Redesigning a minibinder against a bacterial UPF0213 protein

The target was the bacterial UPF0213 protein in the ldhD 5' region.

Target sequence: MEAPSENGFYFYVLWCADQTLYTGYTVNLKQRVARHNSGQGAKYTRVPKRRPVQLLYYESFENQHDAMSAEYFFKKQSRKEKLKYLKNNGVIVTTFSH

Starting binder sequence: MKEEIKERLLELLNEAYELVEKQGREDRVEYVEILIKDAKEDPEKVIKDAIFFFKVMQSEVEGITKEEFEAYKEFEKEMKKLLKKLQ

Here is the predicted structure of the unmutated complex.
């Protein structure tokens, strides 16, 4: 999924190279994904086995409160619930699970 | 009165910025930067958003110390005091 280059308020989900999910918030999604891949994005994605990351899903919001609220509630869900949410939004990750 | 609230709001936000920056949480730094930027124009909205932010930071148990948790709890309390003063 291609990251928007415009500034905004984004909740986003990354597919990491070790087949884990990373949930985040940012105002510049394209820049943030690039920083993750350079190892400068977050402590979690600084670990080499988790890179490269792929932008799996995002939602844009009109304000930062709503974007962070979406991030907050998504983070609290189990892996199974997260994958179900993504599938319901047209995102399929089964091609990576073998 | 309103200027005093804005000055206290900015003081608290700058202190929170330093704490968040020390944690290396770029995404959280971005959130606080916008709160600081908007504080003078829309202090009530910024205070409400800050209350939510500090609740989020308290719930992120992994990666924060007890000292950091207590600081975020105190920031939330101070913001609630400011909100009540706006009435």
């Amino acid at each position: 999924m291609e990251a928007p280059s415009e500034n905004g308020f984004y909740f986003y989900v990354l597919w990491c190279a070790d087949q884990t999910l990373y949930t985040g918030y940012t105002v510049n999604l394209k820049q943030r994904v690039a920083r993750h891949n350079s190892g400068q994005g977050a402590k979690y994605t600084r670990v080499p086995k988790r890179r490269p990351v792929q932008l799996l899903y995002y939602e844009s919001f009109e304000n930062q409160h709503d974007a962070m609220s979406a991030e907050y509630f998504f983070k609290k869900q189990s892996r199974k619930e997260k994958l179900k949410y993504l599938k319901n939004n047209g995102v399929i990750v089964t091609t990576f699970s073998h | 009165m309103k200027e005093e609230i804005k000055e206290r709001l900015l003081e608290l936000l700058n202190e929170a910025y330093e704490l968040v920056e020390k944690q290396g949480r770029e995404d959280r730094v971005e959130y606080v930067e916008i709160l600081i930027k908007d504080a003078k124009e829309d202090p009530e909205k910024v205070i409400k958003d800050a209350i939510f932010f500090f609740k989020v930071m308290q719930s992120e148990v992994e990666g924060i110390t007890k000292e950091e948790f207590e600081a975020y709890k105190e920031f939330e309390k101070e913001m609630k005091k400011l909100l009540k003063k706006l009435q």

All structures and binding effects described here were computed, not measured.

The first candidate, Y31N+I34T, was a poorer predicted binder than the starting design. Binder Y31, in helix 2, had rested against target Y25, Q64 and M68. Asparagine added a hydrogen bond to Q64 but did not reach M68, while the binder's T34 touched Q64 as isoleucine had. Binder R28 also lost touch with M68. Reduced cover of this nonpolar methionine may have outweighed the new hydrogen bond. The starting design was retained.

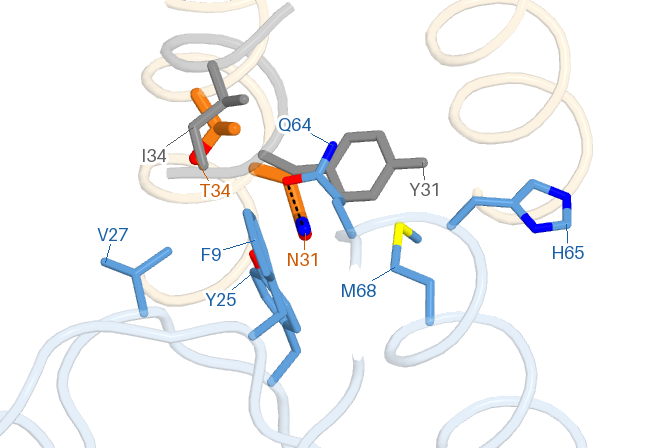
Y31N+I34T near target Y25, Q64 and M68, with old side chains in gray, new ones in orange and target residues in blue. Dashes in these pictures mark polar contacts in a single prediction; some don't hold up in repeat predictions, and the text doesn't count them.

With G24N+G63D, predicted affinity increased. Both changes replaced loop glycines, and neither position made a steady contact with the target before or after. The only gain was closer contact between binder E26 and target R35. Replacing flexible glycines may have steadied the loops, although the contacts did not establish this. The candidate became the best design so far.

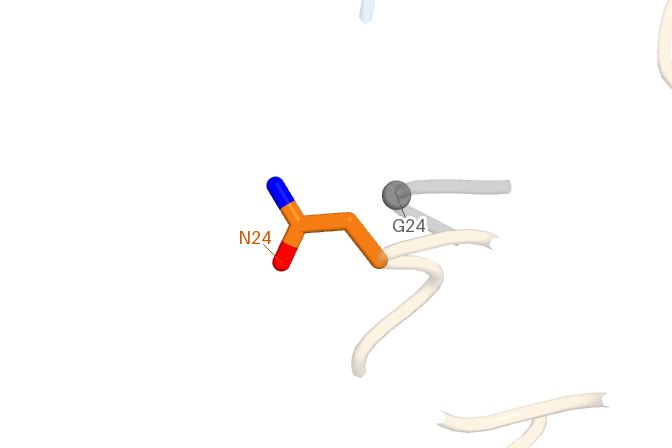
G24N, with no target residue near enough to be drawn.

Adding I5V+E21M+R25F+E30Q increased predicted affinity again. Binder positions 5 and 21, in helix 1, lay outside the interface. R25F removed a positive loop charge near target K75, although the phenylalanine found no steady partner. In helix 2, E30 had only grazed the target, whereas Q30 formed a hydrogen bond to target Q64. Binder D27 gained a hydrogen bond to target T26 and was no longer close to the like charge of target E71, and binder R28 met target Y25. Binder E26 lost its salt bridge to target R32. Reduced repulsion and new hydrogen bonds were plausible causes, but no single change could be credited. All four were carried forward.

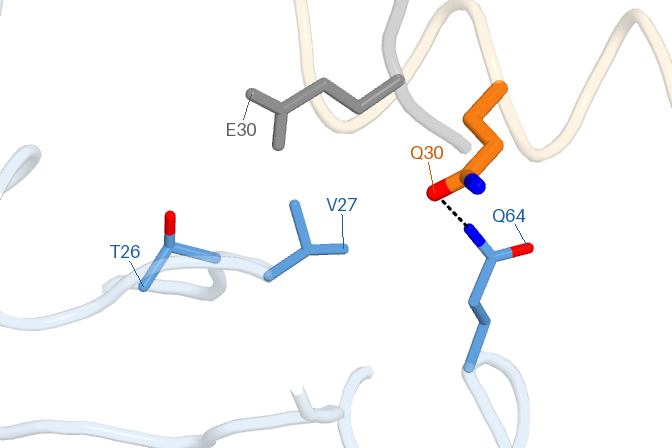
E30Q beside target T26, V27 and Q64.

K40E+V46A left predicted affinity essentially unchanged. These binder positions, in helices 2 and 3, had no steady target contact in either form, which probably explained why a charge reversal and a smaller side chain were tolerated. Neither change was kept.

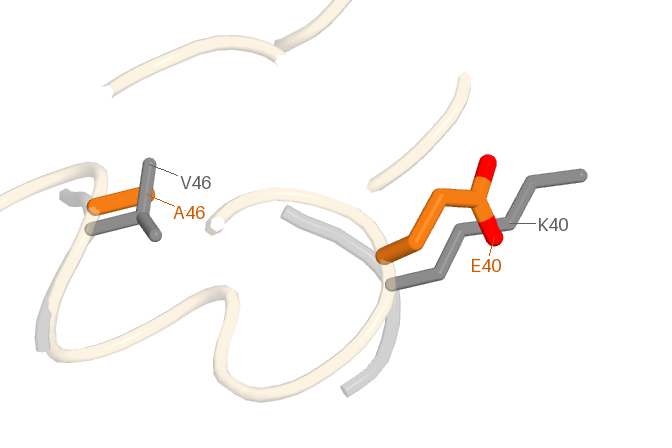
K40E+V46A, with no target residue within drawing range.

Predicted affinity decreased with V32A+I34F, both in helix 2. Binder position 32 did not meet the target, and F34 pressed against target Q64, which isoleucine had only brushed. Meanwhile, binder F53 lost contact with target M68. A smaller residue at 32 or a bulkier one at 34 might have shifted the helices enough to loosen this nonpolar contact. The pair was discarded.

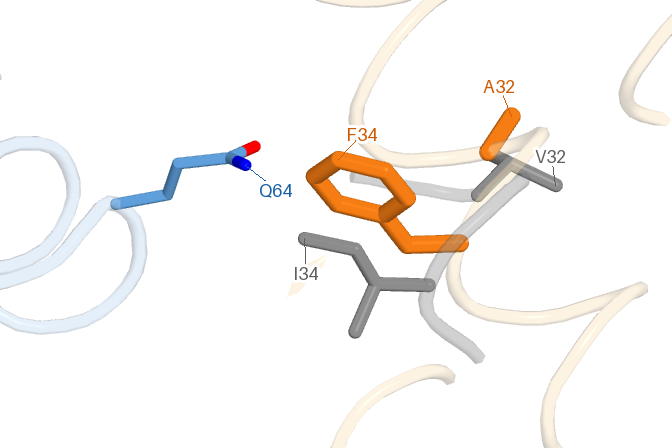
I34F+V32A, shown with target Q64.

Y31K+E62L was a much poorer predicted binder, for which no reliable bound arrangement emerged. In the best design so far, binder Y31 lay against target Q64, H65 and M68, and the loop residue E62 against target Y44. A flexible, charged lysine would be a poor substitute for a broad ring over methionine, consistent with the earlier result for Y31N, but E62L could also have contributed. Both were dropped.

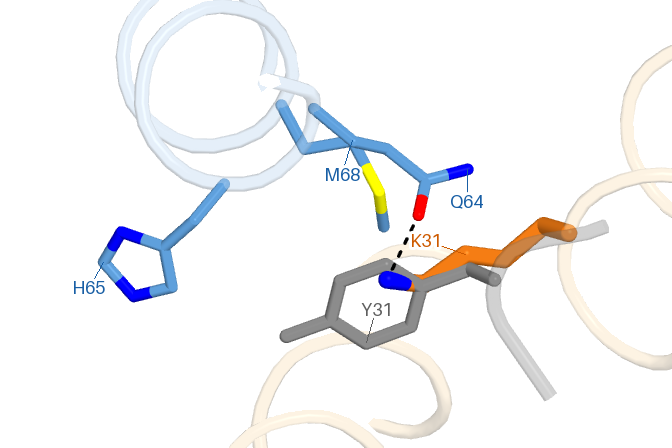
Y31K with target Q64, H65 and M68.

The charge reversals K55E+E62K decreased predicted affinity sharply and were not kept. Binder K55, in helix 3, had lightly touched target Y72, and binder E62 had leaned on target Y44; neither replacement held a steady contact. Binder S59 also left Y72, and binder D63 lost a hydrogen bond that it made to target Y22 in the best design so far. The end of helix 3 and the following loop appeared to have loosened, and gains by binder E26 and R28 did not compensate.

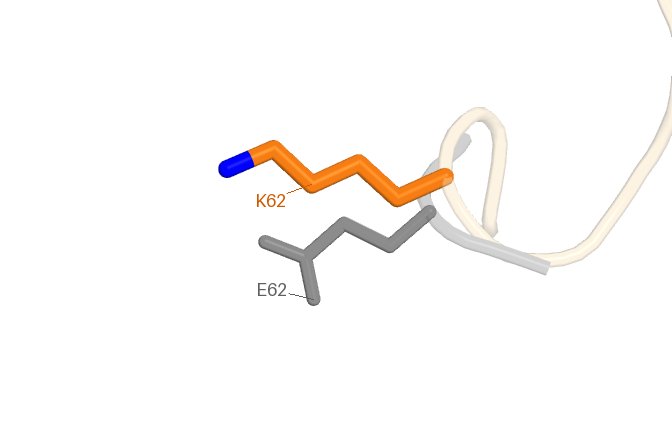
E62K, with the old binder laid onto the new pose and no target residue close enough to show.

A large decrease in predicted affinity followed D27E+Y31E, and the complex could not be modelled with confidence. Binder D27, in helix 2, had touched target Y25 and formed hydrogen bonds to target T26 and the backbone of target V27. Glutamate retained the charge but was perhaps too long for that geometry. Y31E also put a charge where the ring had covered target M68. Either could have been responsible, and both were set aside.

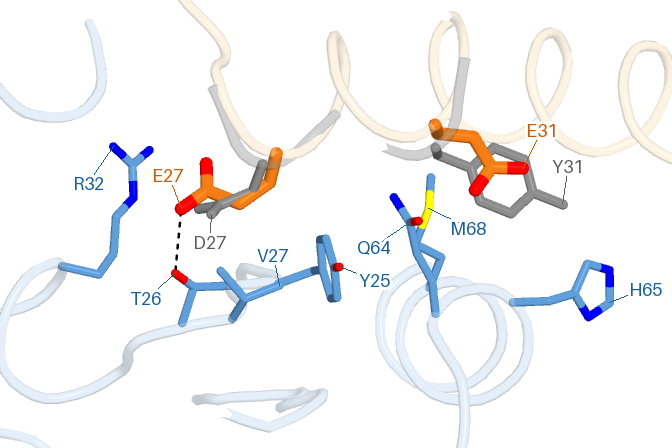
D27E+Y31E among target Y25, T26, V27, Q64, H65 and M68.

V29A+E60S gave a better predicted binder. Binder position 29, in helix 2, made no steady target contact. E60, in the loop after helix 3, had formed a salt bridge with target K75 but also lay near the negative target E71. Serine formed a hydrogen bond to K75 without that repulsion, which suggested that a neutral polar group suited this patch of mixed charge. Binder D27 also shifted from target Y25 toward V27. The two changes were not tested separately, and together they gave the new best design so far.

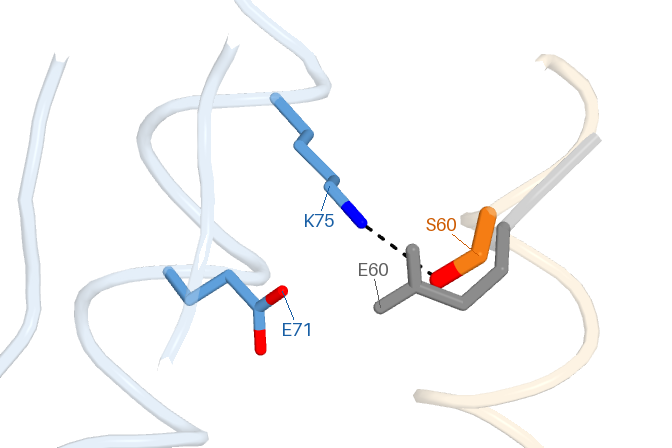
E60S beside target E71 and K75.

V20T+R28K decreased predicted affinity. Binder position 20, in helix 1, was away from the target. In helix 2, K28 preserved the arginine's contact with target Y25, its salt bridge to target E71 and its proximity to target K75, and it also touched target M68. The contacts therefore did not explain the decrease, and the pair was not adopted.

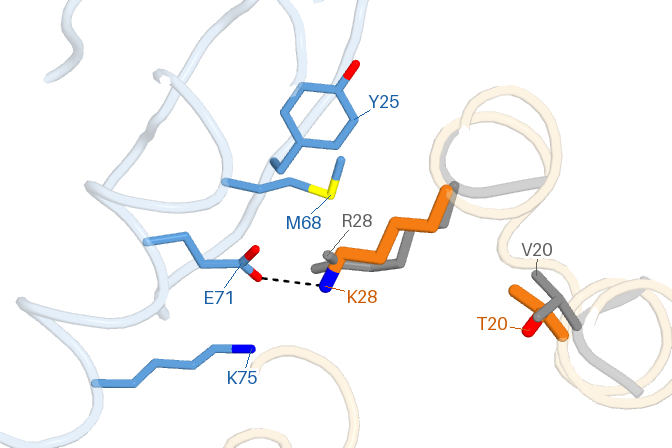
R28K+V20T, with target Y25, M68, E71 and K75.

The candidate L10V+K40E was about as good a predicted binder as the best design so far. Neither L10 in the binder's first helix nor K40 in its second engaged the target, and the same held for their replacements. The design stayed as it was.

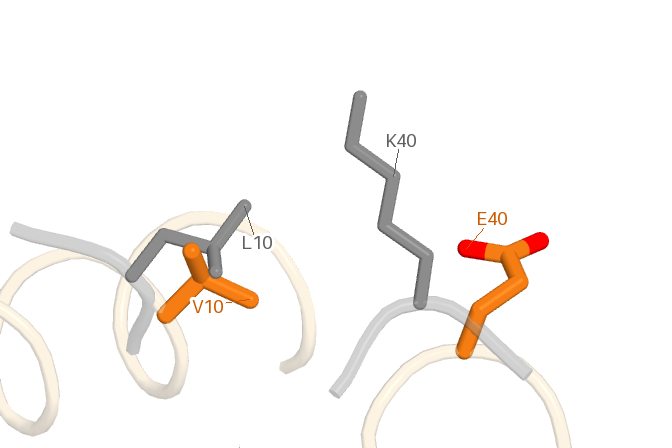
L10V+K40E, with no target residue close enough to appear.

Predicted affinity fell steeply with R28K+F52M+K55Y+V56A, and no dependable binding pose was found. Besides replacing the arginine paired with target E71, this candidate altered much of the binding face of helix 3. Binder F52 had covered target H65, M68 and S69, K55 had lain along target Y72, and V56 had touched both M68 and Y72. Losing a ring at 52 and bulk at 56 probably weakened the nonpolar fit, though the four effects could not be separated. None was retained.

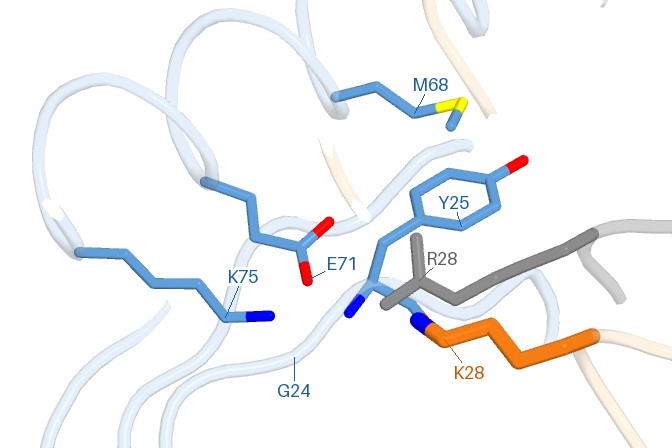
R28K near target G24, Y25, M68, E71 and K75.

F53I+K55L+V56A+I64Y was also a far poorer predicted binder. In helix 3, I53 still met target M68 and L55 still met target Y72, but A56 reached only Y72 and no longer M68. The binder's loop position 64 skimmed target K43 with either side chain. Binder D27 lost its hold on target V27, and binder R28 left target Y25, although binder F25 gained contact with target A42. A looser fit around M68 may have displaced helix 2 as well. The changes were rejected.

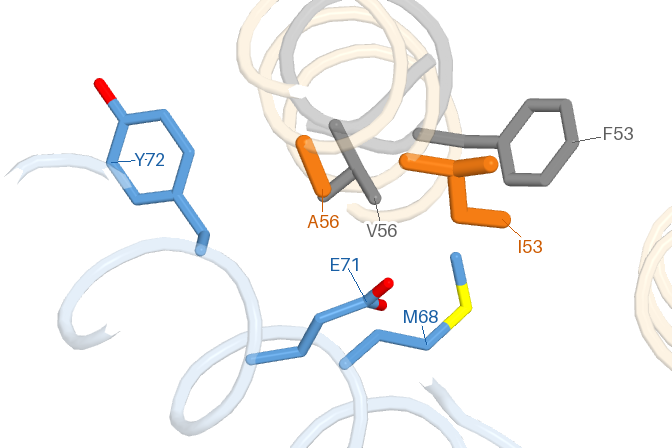
V56A+F53I against target M68, E71 and Y72.

With R28A+A29V+Q30E+S60N, predicted affinity decreased greatly and the binder's placement became uncertain. Alanine could supply neither the salt bridge from binder R28 to target E71 nor the long side chain that had reached target Y25. S60N altered the hydrogen-bonding partner of target K75. Binder position 29 had made no steady contact, and Q30 had only brushed target V27 and Q64. Loss of the arginine was a likely but unisolated cause, and the candidate was discarded.

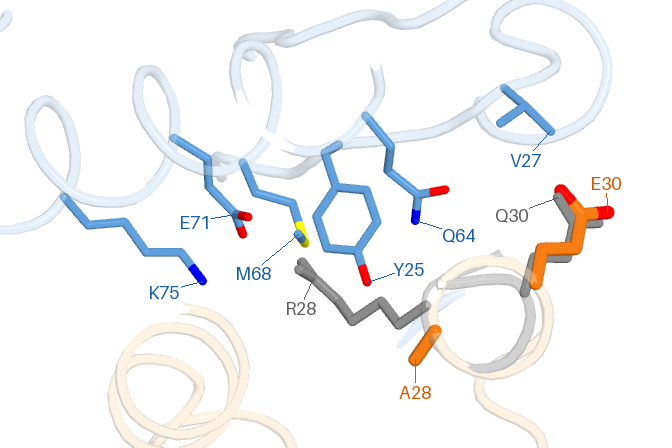
R28A+Q30E with target Y25, V27, Q64, M68, E71 and K75.

R28K+I34F produced a poorer predicted binder and was not kept. Binder K28 again maintained the salt bridge to target E71 and added contact with target M68, while F34 again lay more fully against target Q64. Each change had already appeared in a poorer candidate, and the contacts offered no clear explanation. Arginine's flat guanidinium group may suit the site between target Y25 and E71 better than lysine's amine.

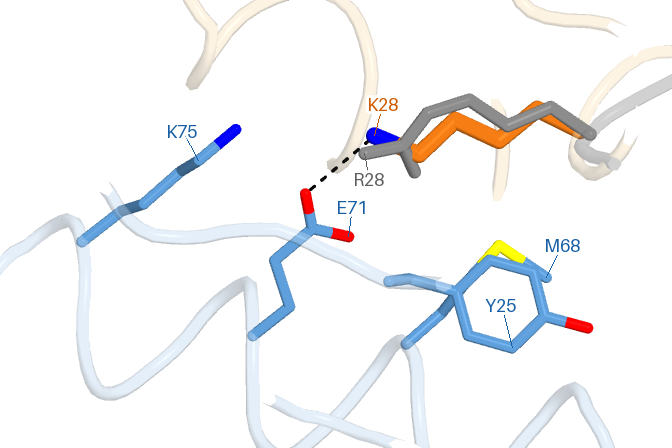
R28K alongside target Y25, M68, E71 and K75.

V5I+Y17F+Q30E+K40E made no appreciable difference to predicted affinity. Binder positions 5, 17 and 40 stayed clear of the target. At the edge of the interface, E30 kept the glutamine's slight contact with target V27 but not that with target Q64. Glutamate thus seemed tolerable at 30, and the best design so far stood.

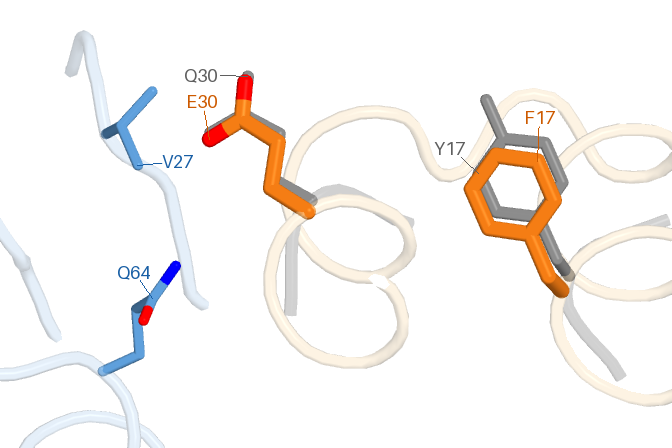
Q30E+Y17F, shown with target V27 and Q64.

Q30N+D63E caused a large decrease in predicted affinity. Binder N30 remained peripheral, just touching target Q64. The binder's loop residue D63 had nestled against target Y22, forming hydrogen bonds to it and to the backbone of target K43 and Y44. The longer E63 kept the bonds to Y22 and K43 but lost that to Y44, and binder V56 separated from target M68. The site appeared sensitive to side-chain length, though Q30N could not be excluded. Neither change was carried forward.

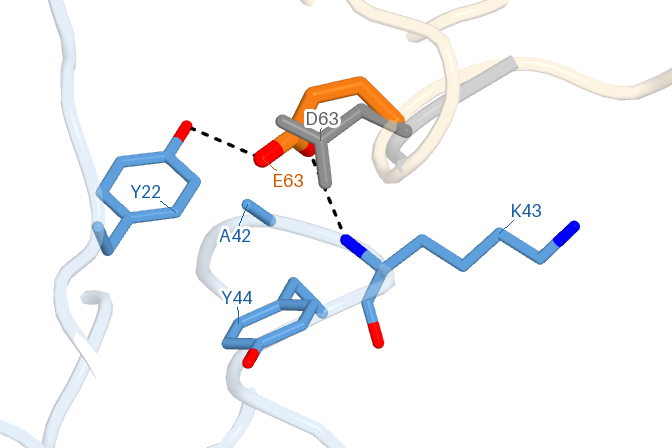
D63E beside target Y22, A42, K43 and Y44.

K55H+D63N was likewise a much poorer predicted binder. Binder H55 added a hydrogen bond to the existing contact with target Y72, but N63 merely touched target K43, having lost all of the aspartate's hydrogen bonds. Binder V56 again left target M68, and binder S60 now bonded to target K75 through backbone. Asparagine is close to aspartate in size but uncharged, so the two variants at 63 together suggested a need for both short length and a carboxylate. The pair was dropped.

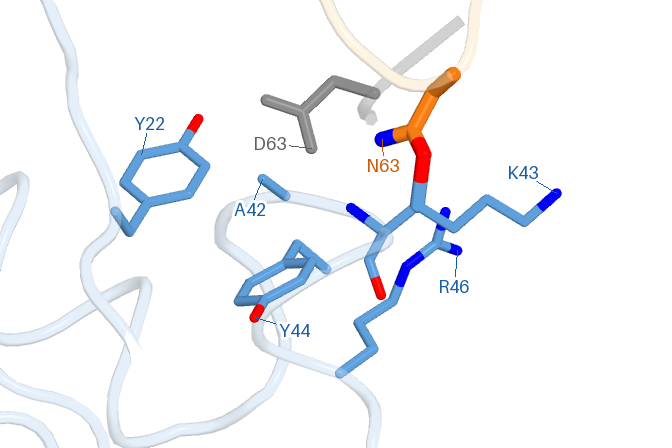
D63N with target Y22, A42, K43, Y44 and R46.

For F25S+Q30E, predicted affinity decreased greatly, and the changes were not adopted. The binder's loop position 25 had no steady target contact with either residue, and E30 grazed target V27 and Q64 as glutamine had. Because Q30E had been tolerated in another combination, F25S was the likelier cause. The contacts did not account for it; the ring may have supported the loop leading into helix 2.

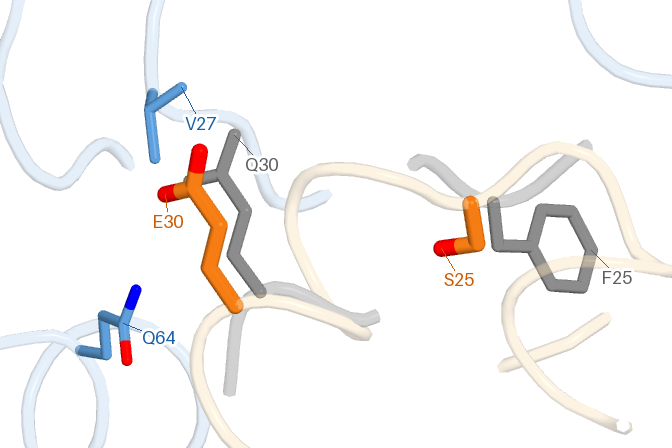
Q30E+F25S near target V27 and Q64.

The best design overall combined I5V+E21M+G24N+R25F+V29A+E30Q+E60S+G63D. It was a far better predicted binder than the starting design, and its interface was modelled with confidence.

Final binder sequence: MKEEVKERLLELLNEAYELVMKQNFEDRAQYVEILIKDAKEDPEKVIKDAIFFFKVMQSSVEDITKEEFEAYKEFEKEMKKLLKKLQ

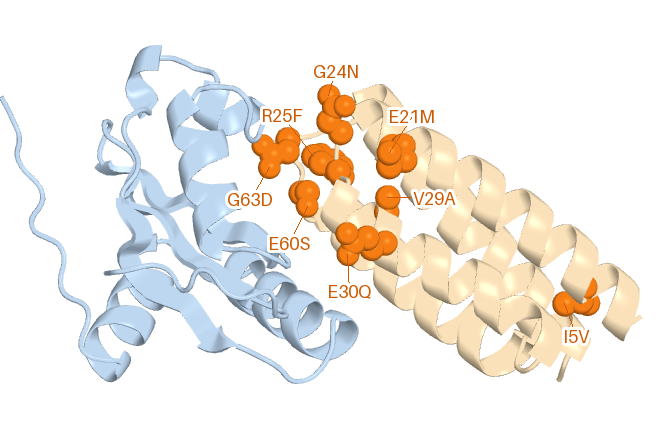
The whole final complex, with the target in pale blue, the binder in pale orange and side chains that differ from the start as orange spheres.

Since changes were always made in groups, the preferences at individual positions remained inferences. The predictions favored a well-filled nonpolar surface around target M68 and Y72, supplied by aromatic rings at binder positions 31, 52 and 53 and valine at 56, with K55 and S59 also lying against Y72. Around it, they favored short aspartates at binder 27, for target T26 and V27, and at binder 63, for target Y22 and the K43 and Y44 backbone. Arginine at binder 28 suited target Y25 and E71, and a neutral serine at 60 suited target K75. Binder E26 paired with target R35, E62 rested on target Y44, and F25 seemed worth keeping despite lacking a steady contact.

The predictions disfavored small polar or charged replacements for binder Y31, less bulk facing target M68, lysine or alanine at binder 28, phenylalanine at 34, replacement of E62, and lengthening either aspartate or neutralizing D63. Extra contact with target Q64 brought no predicted benefit in candidates that gave up cover of M68.